The target is the methylated-DNA-[protein]-cysteine S-methyltransferase DNA binding domain-containing protein.

Target sequence: MTPFQRKVYALLKKVPKGKVTTYGALAKKLKSSPRAVGQALRVNPYAPKVPCHRVVSSDGSIGGFRGKTQGKAVREKIGLLRKEGIKIINGRVEKSSFSF

Starting nanobody, numbered sequentially along the chain: QVQLVESGGGLVQPGRSLRLSCAASGYTLSIAYVAWYRQAPGKQRELVASISWADYIKYADSVKGRFTISRDNGKNTVYLQMNSLKPEDTAVYYCNVLADEYWGQGTQVTVSS

In silico complex, binder last:
Amino acid sequence: MTPFQRKVYALLKKVPKGKVTTYGALAKKLKSSPRAVGQALRVNPYAPKVPCHRVVSSDGSIGGFRGKTQGKAVREKIGLLRKEGIKIINGRVEKSSFSF
Amino acid sequence: QVQLVESGGGLVQPGRSLRLSCAASGYTLSIAYVAWYRQAPGKQRELVASISWADYIKYADSVKGRFTISRDNGKNTVYLQMNSLKPEDTAVYYCNVLADEYWGQGTQVTVSS
């Protein structure tokens, strides 16, 4: 595990059930890029204790899930987040559900 | 409560195939890092294959090209397709969720002529 991956996972551990963050917010805190954050989350061996499923796009949209940006995979992620108490309207997570 | 149940093991001849299943109840496998381990008599438990929440997959060198890990999230199940089985693959196979240290009971695979 690289030092960067460790930093990403440490920040993401702070996002509780019922809250989300974004690739952009993680990237900003680490002075990195959303793409680099995404690569670290892709290989996360500590999921779901390090909750990579709680990361969404900067505009609040669900974004991609397993390489898809629409369809069944995205609906599955929406369902998972709603089960955790996250409010999603018109495919976007409401501001009240953001941890940072 | 969390329960992981492996199935699909058995006695087969070399060169044949088996498909193992790891079904979960009380836990969502689709957001977890899930692995298959095996333990042969007198040996340490070893990683066979793993799959991340984002479908990043790893294999032990000894099984590359022969084994395929996959998931069916509608059934909350992770599979291990084992082709071209060898006597050296004989072991108890376990599924595991690393982050939460959940283990199944194991399923025996025996490959002999």
């Amino acid at each position: 595990m690289t030092p960067f991956q460790r930093k990403v996972y440490a920040l993401l551990k702070k996002v509780p059930k019922g809250k989300v963050t974004t690739y952009g917010a993680l990237a900003k805190k680490l002075k990195s890029s959303p793409r680099a954050v995404g690569q670290a989350l892709r290989v996360n061996p500590y999921a779901p204790k390090v909750p990579c499923h709680r990361v969404v796009s900067s505009d609040g949209s669900i974004g991609g899930f397993r390489g898809k940006t629409q369809g069944k995979a995205v609906r599955e992620k929406i369902g998972l987040l709603r089960k955790e108490g996250i409010k999603i309207i018109n495919g976007r997570v409401e501001k009240s559900s953001f941890s940072f | 409560q969390v329960q992981l149940v492996e199935s699909g093991g058995g006695l087969v001849q070399p060169g044949r195939s088996l498909r193992l299943s790891c079904a979960a109840s009380g836990y969502t496998l689709s957001i977890a890092y899930v692995a298959w381990y095996r333990q042969a008599p007198g040996k340490q438990r070893e990683l066979v294959a793993s799959i991340s929440w984002a479908d990043y997959i790893k294999y032990a060198d000894s099984v590359k090209g022969r084994f395929t890990i996959s998931r069916d999230n509608g059934k909350n199940t992770v599979y291990l397709q084992m082709n071209s089985l060898k006597p050296e693959d004989t072991a108890v196979y376990y599924c595991n969720v690393l982050a939460d240290e959940y283990w199944g009971q194991g399923t025996q695979v025996t490959v002999s002529s």

All structures and outcomes here come from computed predictions, not from measurements.

The first step pairs Y33E with Y56Q. The binder's Tyr33 rests on the target's Pro45 and shares a backbone hydrogen bond with Ala47, while its Tyr56 lies against target Arg42 and Val43. With these replacements, predicted binding comes out weaker than for the starting design, which remains the current lead. The variant cannot be placed reliably on the target. Trading two aromatic rings for flexible polar groups probably costs packing, though neither change is tested alone.

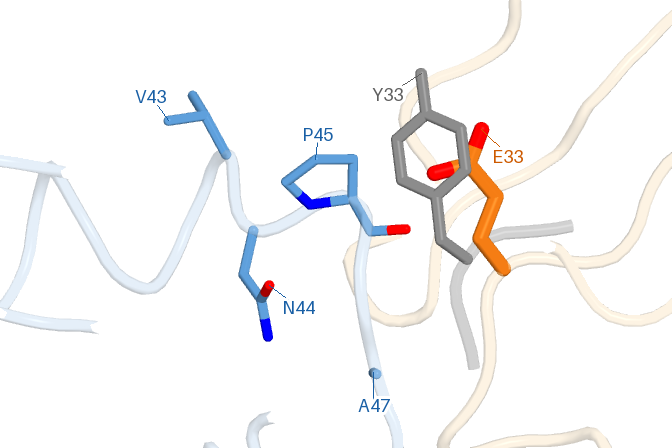
Y33E near target Pro45 and Ala47, with the old side chain in gray, the new one in orange and target residues in blue. The close-ups each come from a single predicted structure, whose polar contacts are dashed; only those that persist from model to model count as bonds in the text.

Next come D55G and L98K. Binder Asp55 sits against the target's Arg66, and Leu98 only grazes target Pro45. Relative to the current lead, the pair leaves the modelled interaction about as strong, and it is not kept. Gly55 hardly reaches Arg66, and Lys98 brushes target Pro45 and Tyr46. The binder's Trp53 gains contact with target Lys77 but loses its hydrogen bond to the Leu41 backbone, so gains and losses may cancel.

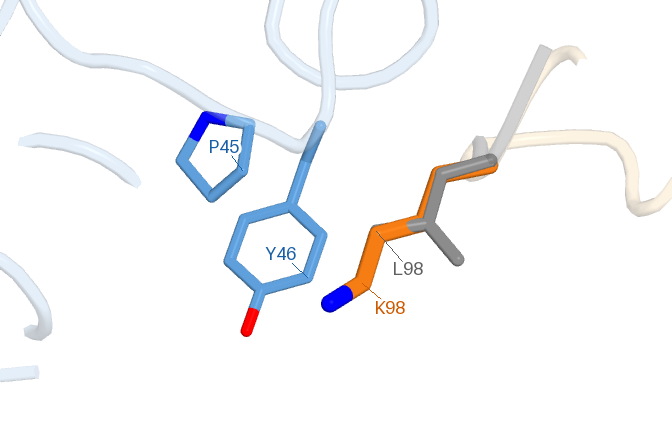
L98K beside target Pro45 and Tyr46.

I31D and A54R are tried together. Binder Ile31 nestles among the target's Pro48, His53 and Leu80, and Ala54 touches target Arg42. The prediction is that these replacements render the binder less potent than the current lead. No dependable geometry emerges, but a carboxylate in a largely nonpolar patch and a positive charge next to Arg42 are both plausible liabilities.

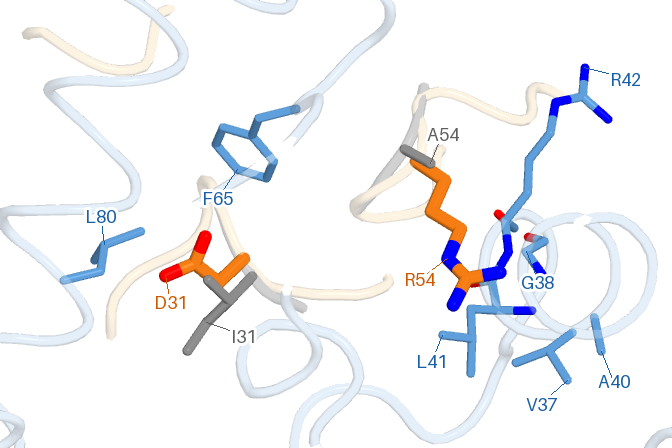
I31D and A54R laid onto the earlier design's pose, with target Leu41, Arg42, Phe65 and Leu80.

T28S removes a methyl group from a CDR1 residue that just skims the target's Leu80. Set against the current lead, the variant's computed affinity comes out behind. Its placement is uncertain, and so faint an original contact does not explain the loss.

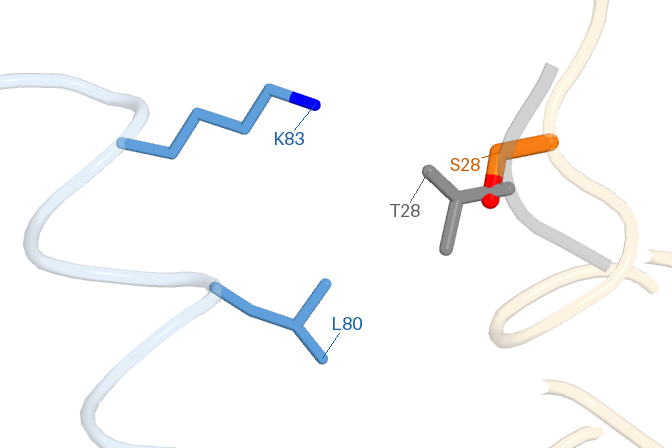
T28S near target Leu80 and Lys83.

I31T changes only the isoleucine that meets target Pro48, His53 and Leu80. Should it be adopted, the target is expected to be held more weakly. The model gives no trustworthy view of the new contacts. Threonine keeps the branched shape but is shorter and more polar, which suggests that this spot needs hydrophobic bulk.

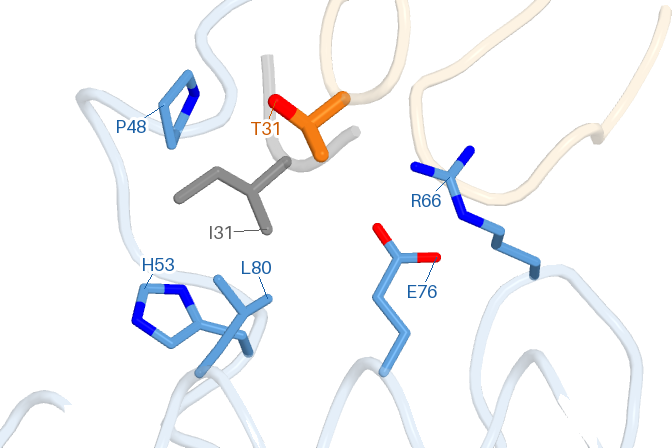
I31T with target Pro48, His53 and Leu80.

The following step combines I31T with L98N, altering that same isoleucine and the CDR3 leucine at the edge of target Pro45. Adding both to the binder should, by the prediction, make binding weaker. The complex is again unresolved. Since I31T loses on its own, it could account for this result, and L98N evidently does not rescue it.

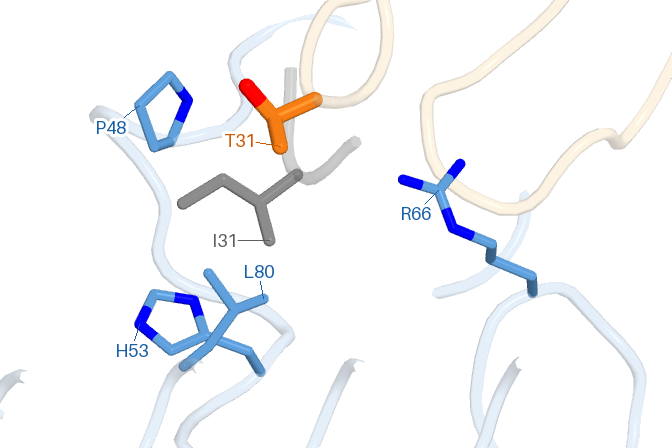
I31T among target Pro48, His53, Arg66 and Leu80.

Y33F and Y56F strip the hydroxyls from two binder tyrosines, the first lying on target Pro45 and the second on Arg42 and Val43. With this pair, computed binding comes out weaker than for the current lead, and the bound arrangement is unclear. Both rings survive, so at least one hydroxyl may matter, although the starting contacts show no hydrogen bond for either.

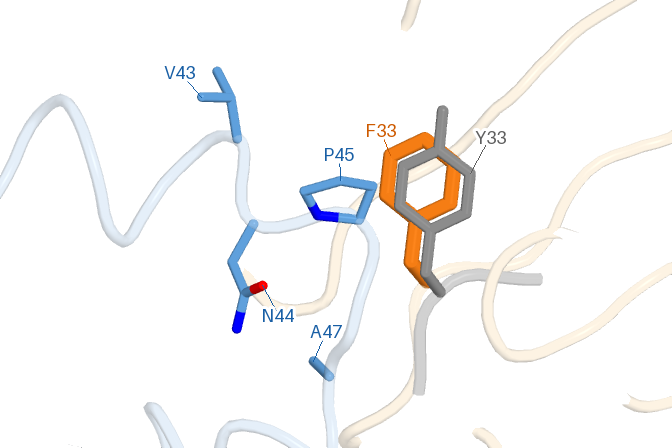
Y33F beside target Val43, Asn44, Pro45 and Ala47.

A32S arrives with D100P. Binder Ala32 lightly touches target Ala47 and Pro48, and binder Asp100 is similarly peripheral to target Pro48 and Lys49. Relative to the current lead, these replacements make the predicted interaction weaker. There is no reliable structure to inspect. Proline might distort CDR3, or the loss of a negative charge near Lys49 might hurt, but the serine could also contribute.

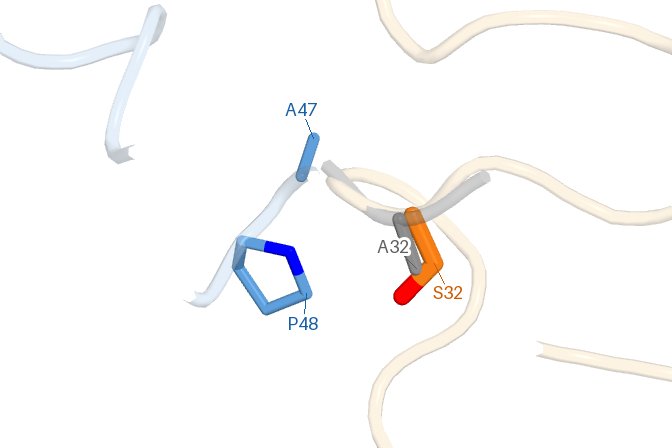
A32S next to target Ala47 and Pro48.

A32N and S52K change that same alanine and a CDR2 serine that hydrogen-bonds to the backbone of target Arg42. The model suggests they render the binder less potent than the current lead, without settling on a binding position. A long lysine is unlikely to reproduce serine's short-range hydrogen bond, and it brings positive charge toward Arg42. Asparagine may also fit poorly at position 32.

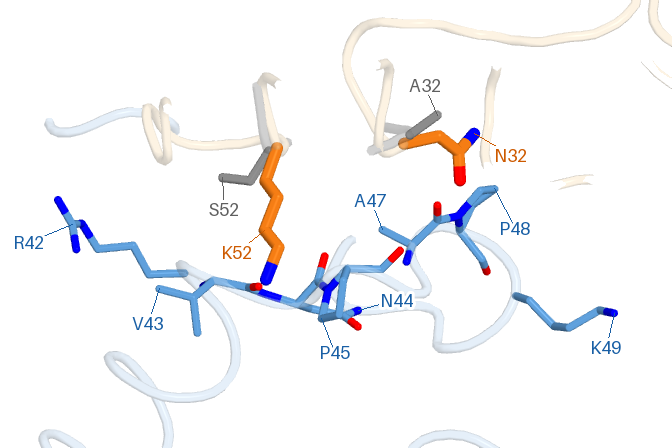
S52K and A32N laid onto the earlier design's pose, with target Arg42, Val43, Ala47 and Pro48.

S52T and A54F, still on the starting design, alter two neighbors of target Arg42: the serine bonded to its backbone and the alanine resting against it. This variant's predicted affinity comes out far ahead, and it becomes the current lead.

Thr52 keeps the hydrogen bond and adds contact with target Val43, while Phe54 spreads across target Leu41, Arg42, Cys52 and Phe65. The binder's Trp53 now reaches target Lys77 and Leu80, and its Leu98 meets target Pro48. Hydrogen bonds from binder Ser30 to target Arg66 and from Trp53 to the Leu41 backbone disappear. The extra buried nonpolar surface probably outweighs them, though the credit cannot be divided between the replacements.

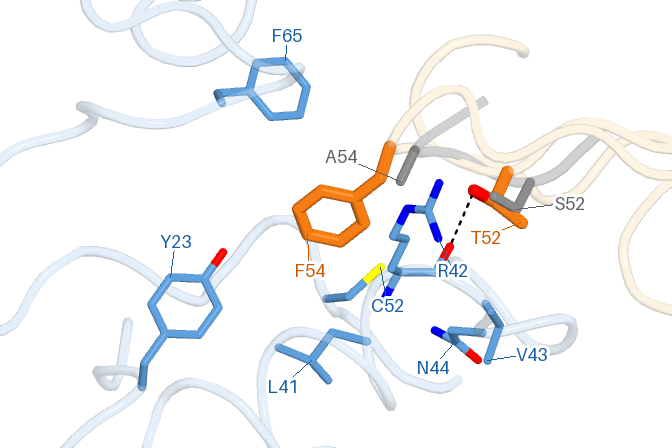
A54F and S52T with target Leu41, Arg42, Val43, Cys52 and Phe65.

I31T is now tried on this background, where Ile31 still contacts target Pro48, His53 and Leu80. Should it be adopted, the target is predicted to be held more weakly, so isoleucine stays. Thr31 retains only Leu80. Binder Tyr27 and Leu98 also come away from Pro48, and binder Glu101 loses a salt bridge to target Lys49. Ile31 thus seems both to fill its own patch and to help seat the surrounding loops.

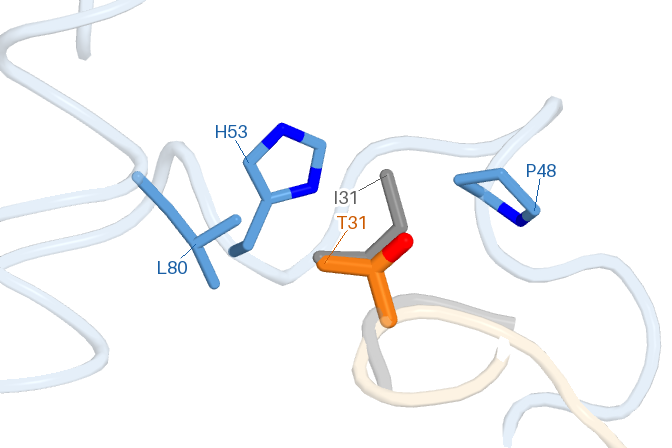
I31T facing target Pro48, His53 and Leu80.

T52N and W53Y come next. Binder Thr52 bonds to the target's Arg42 backbone and touches Val43. Binder Trp53 lies against target Cys52, His53, Phe65, Lys77 and Leu80, with a backbone hydrogen bond to Arg66. Adding both replacements should make binding far weaker, according to the model. Asn52 keeps the hydrogen bond but loses Val43, Tyr53 gives up Lys77 and Leu80, and binder Leu98 leaves target Pro48. Reduced packing is a likely cause, but this step alone cannot say which loss counts.

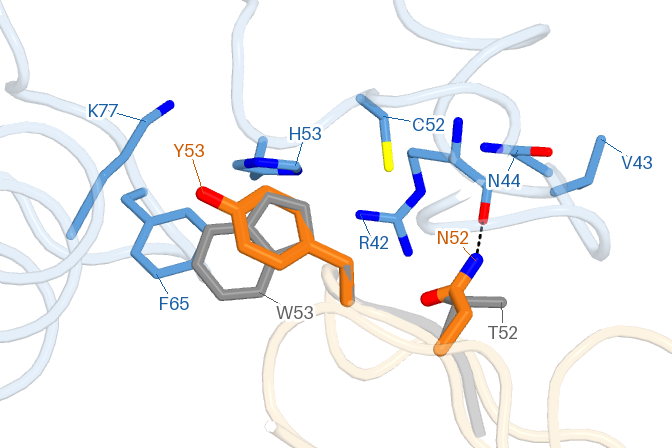
W53Y and T52N near target Arg42, Val43, Cys52, His53 and Phe65.

W53Y is then made alone, replacing that broadly contacting tryptophan while leaving Thr52 in place. With it, predicted binding comes out stronger than for the current lead, and it is carried forward. Tyr53 keeps target Cys52, His53 and Phe65 and the backbone bond to Arg66, but no longer reaches Lys77 or Leu80. The contacts do not explain the gain, though the smaller ring may fit more comfortably. The comparison points to T52N as the problem in the previous step, at least alongside Tyr53.

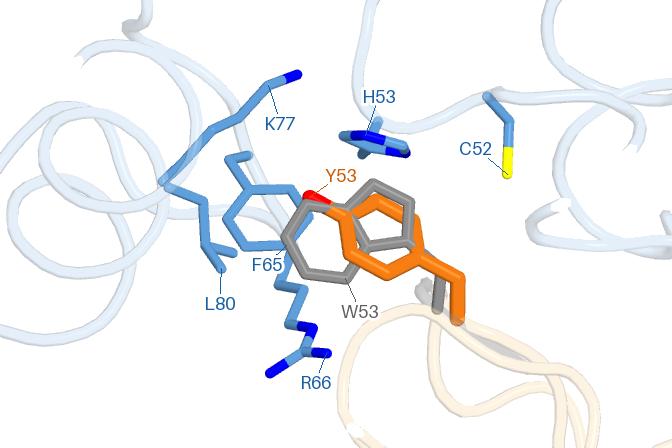
W53Y with target Cys52, His53, Phe65, Arg66, Lys77 and Leu80.

S30A and L98R change two binder residues now at the margins, with Ser30 skimming target Arg66 and Leu98 skimming target Tyr46. Relative to the current lead, they make the computed interaction stronger, and both are kept. Ala30 settles against target Leu80, and the binder's framework residue Asn73 gains contact with target Glu76. Arg98 only brushes target Pro45 and Tyr46. Closer seating against the helix carrying Glu76 and Leu80 is a plausible explanation, but neither replacement is isolated.

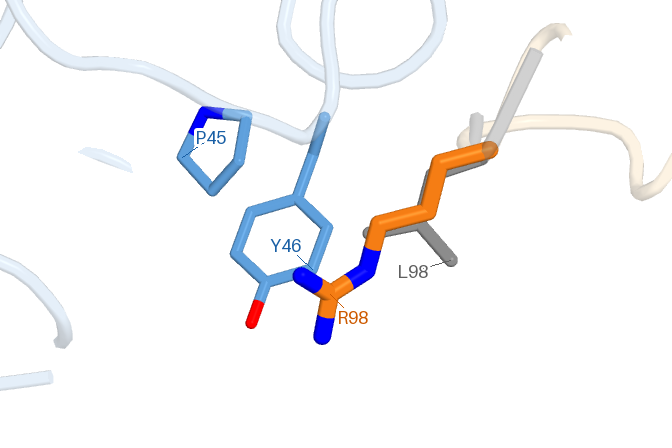
L98R beside target Pro45 and Tyr46.

A30S and Y33G replace the alanine on target Leu80 and the tyrosine that covers target Pro45 and bonds to Ala47. They are predicted to render the binder far less potent than the current lead. Gly33 preserves the backbone hydrogen bond but has nothing to lay on Pro45. Ser30 makes only glancing contact with target Arg66 and Leu80, and binder Asn73 loses target Glu76, although Thr52 picks up target Asn44. Losing the ring against proline probably hurts, possibly compounded by glycine's flexibility and the reversal at position 30.

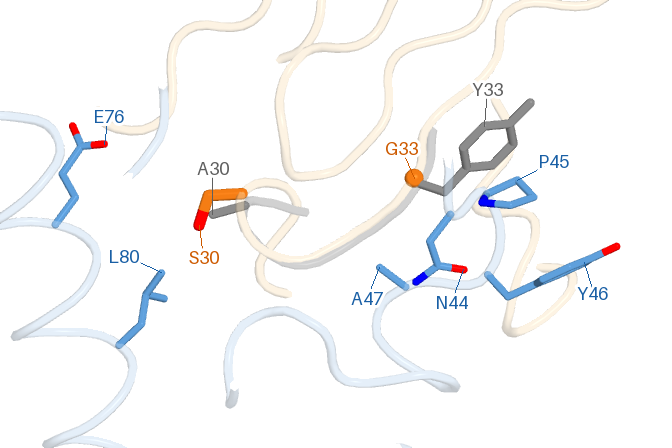
Y33G and A30S with target Pro45, Ala47, Glu76 and Leu80.

T52I and Y53H replace the threonine that engages target Arg42 and Val43 and the tyrosine that engages target Cys52, His53, Phe65 and Arg66. Set against the current lead, this variant's modelled affinity comes out far behind.

The binder shifts on the target. Ile52 touches target Arg42 and Asn44 but has no hydroxyl for the hydrogen bond. The new histidine contacts target Cys52 and His53 and bonds to the latter's backbone, but loses Phe65 and Arg66. Binder Phe54 trades target Leu41 and Arg42 for Lys77, Tyr27 leaves target Pro48, and Ala99 gains a backbone bond to target Pro45. The new contacts apparently cannot make up for unseating CDR2.

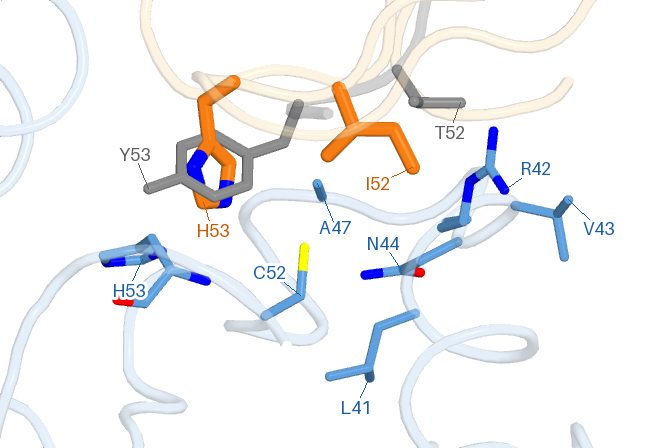
Y53H and T52I near target Leu41, Arg42, Asn44, Cys52 and His53.

The best design overall carries S30A, S52T, W53Y, A54F and L98R. It is predicted to bind far better than the start, and its interface is modelled with confidence.

Final sequence: QVQLVESGGGLVQPGRSLRLSCAASGYTLAIAYVAWYRQAPGKQRELVASITYFDYIKYADSVKGRFTISRDNGKNTVYLQMNSLKPEDTAVYYCNVRADEYWGQGTQVTVSS

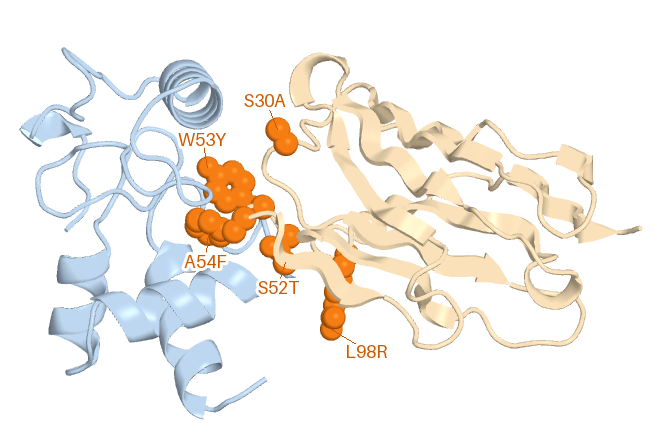
The whole final complex, with the target in pale blue, the binder in pale orange and the side chains that differ from the start as orange spheres.

For this target, the predictions favor a CDR2 that combines aromatic packing with backbone hydrogen bonding. Threonine suits binder position 52, offering a hydroxyl to the target's Arg42 backbone and nonpolar contact to Val43. Tyrosine is preferred to tryptophan at 53, against target Cys52, His53 and Phe65, and phenylalanine at 54 extends that coverage to Leu41 and Arg42. In the best design, binder Tyr56 also covers Arg42 and Val43, and Asp55 forms a salt bridge with target Arg66.

In CDR1, they favor hydrophobic isoleucine at 31, tyrosine at 33 over target Pro45, and alanine at 30 beside target Leu80, the last tested together with Arg98. Binder Tyr27, Asn73 and Ala99 complete the interface at the target's Pro48, Glu76, and Tyr46 and Lys49, respectively.

The clearest thing to avoid is a polar residue at 31. Paired replacements also argue against lysine, asparagine or isoleucine at 52, histidine at 53, arginine at 54, and giving up the tyrosines at 33 and 56. Even peripheral Thr28 is predicted to do better than serine, so a light contact is no guarantee that a position is free to change.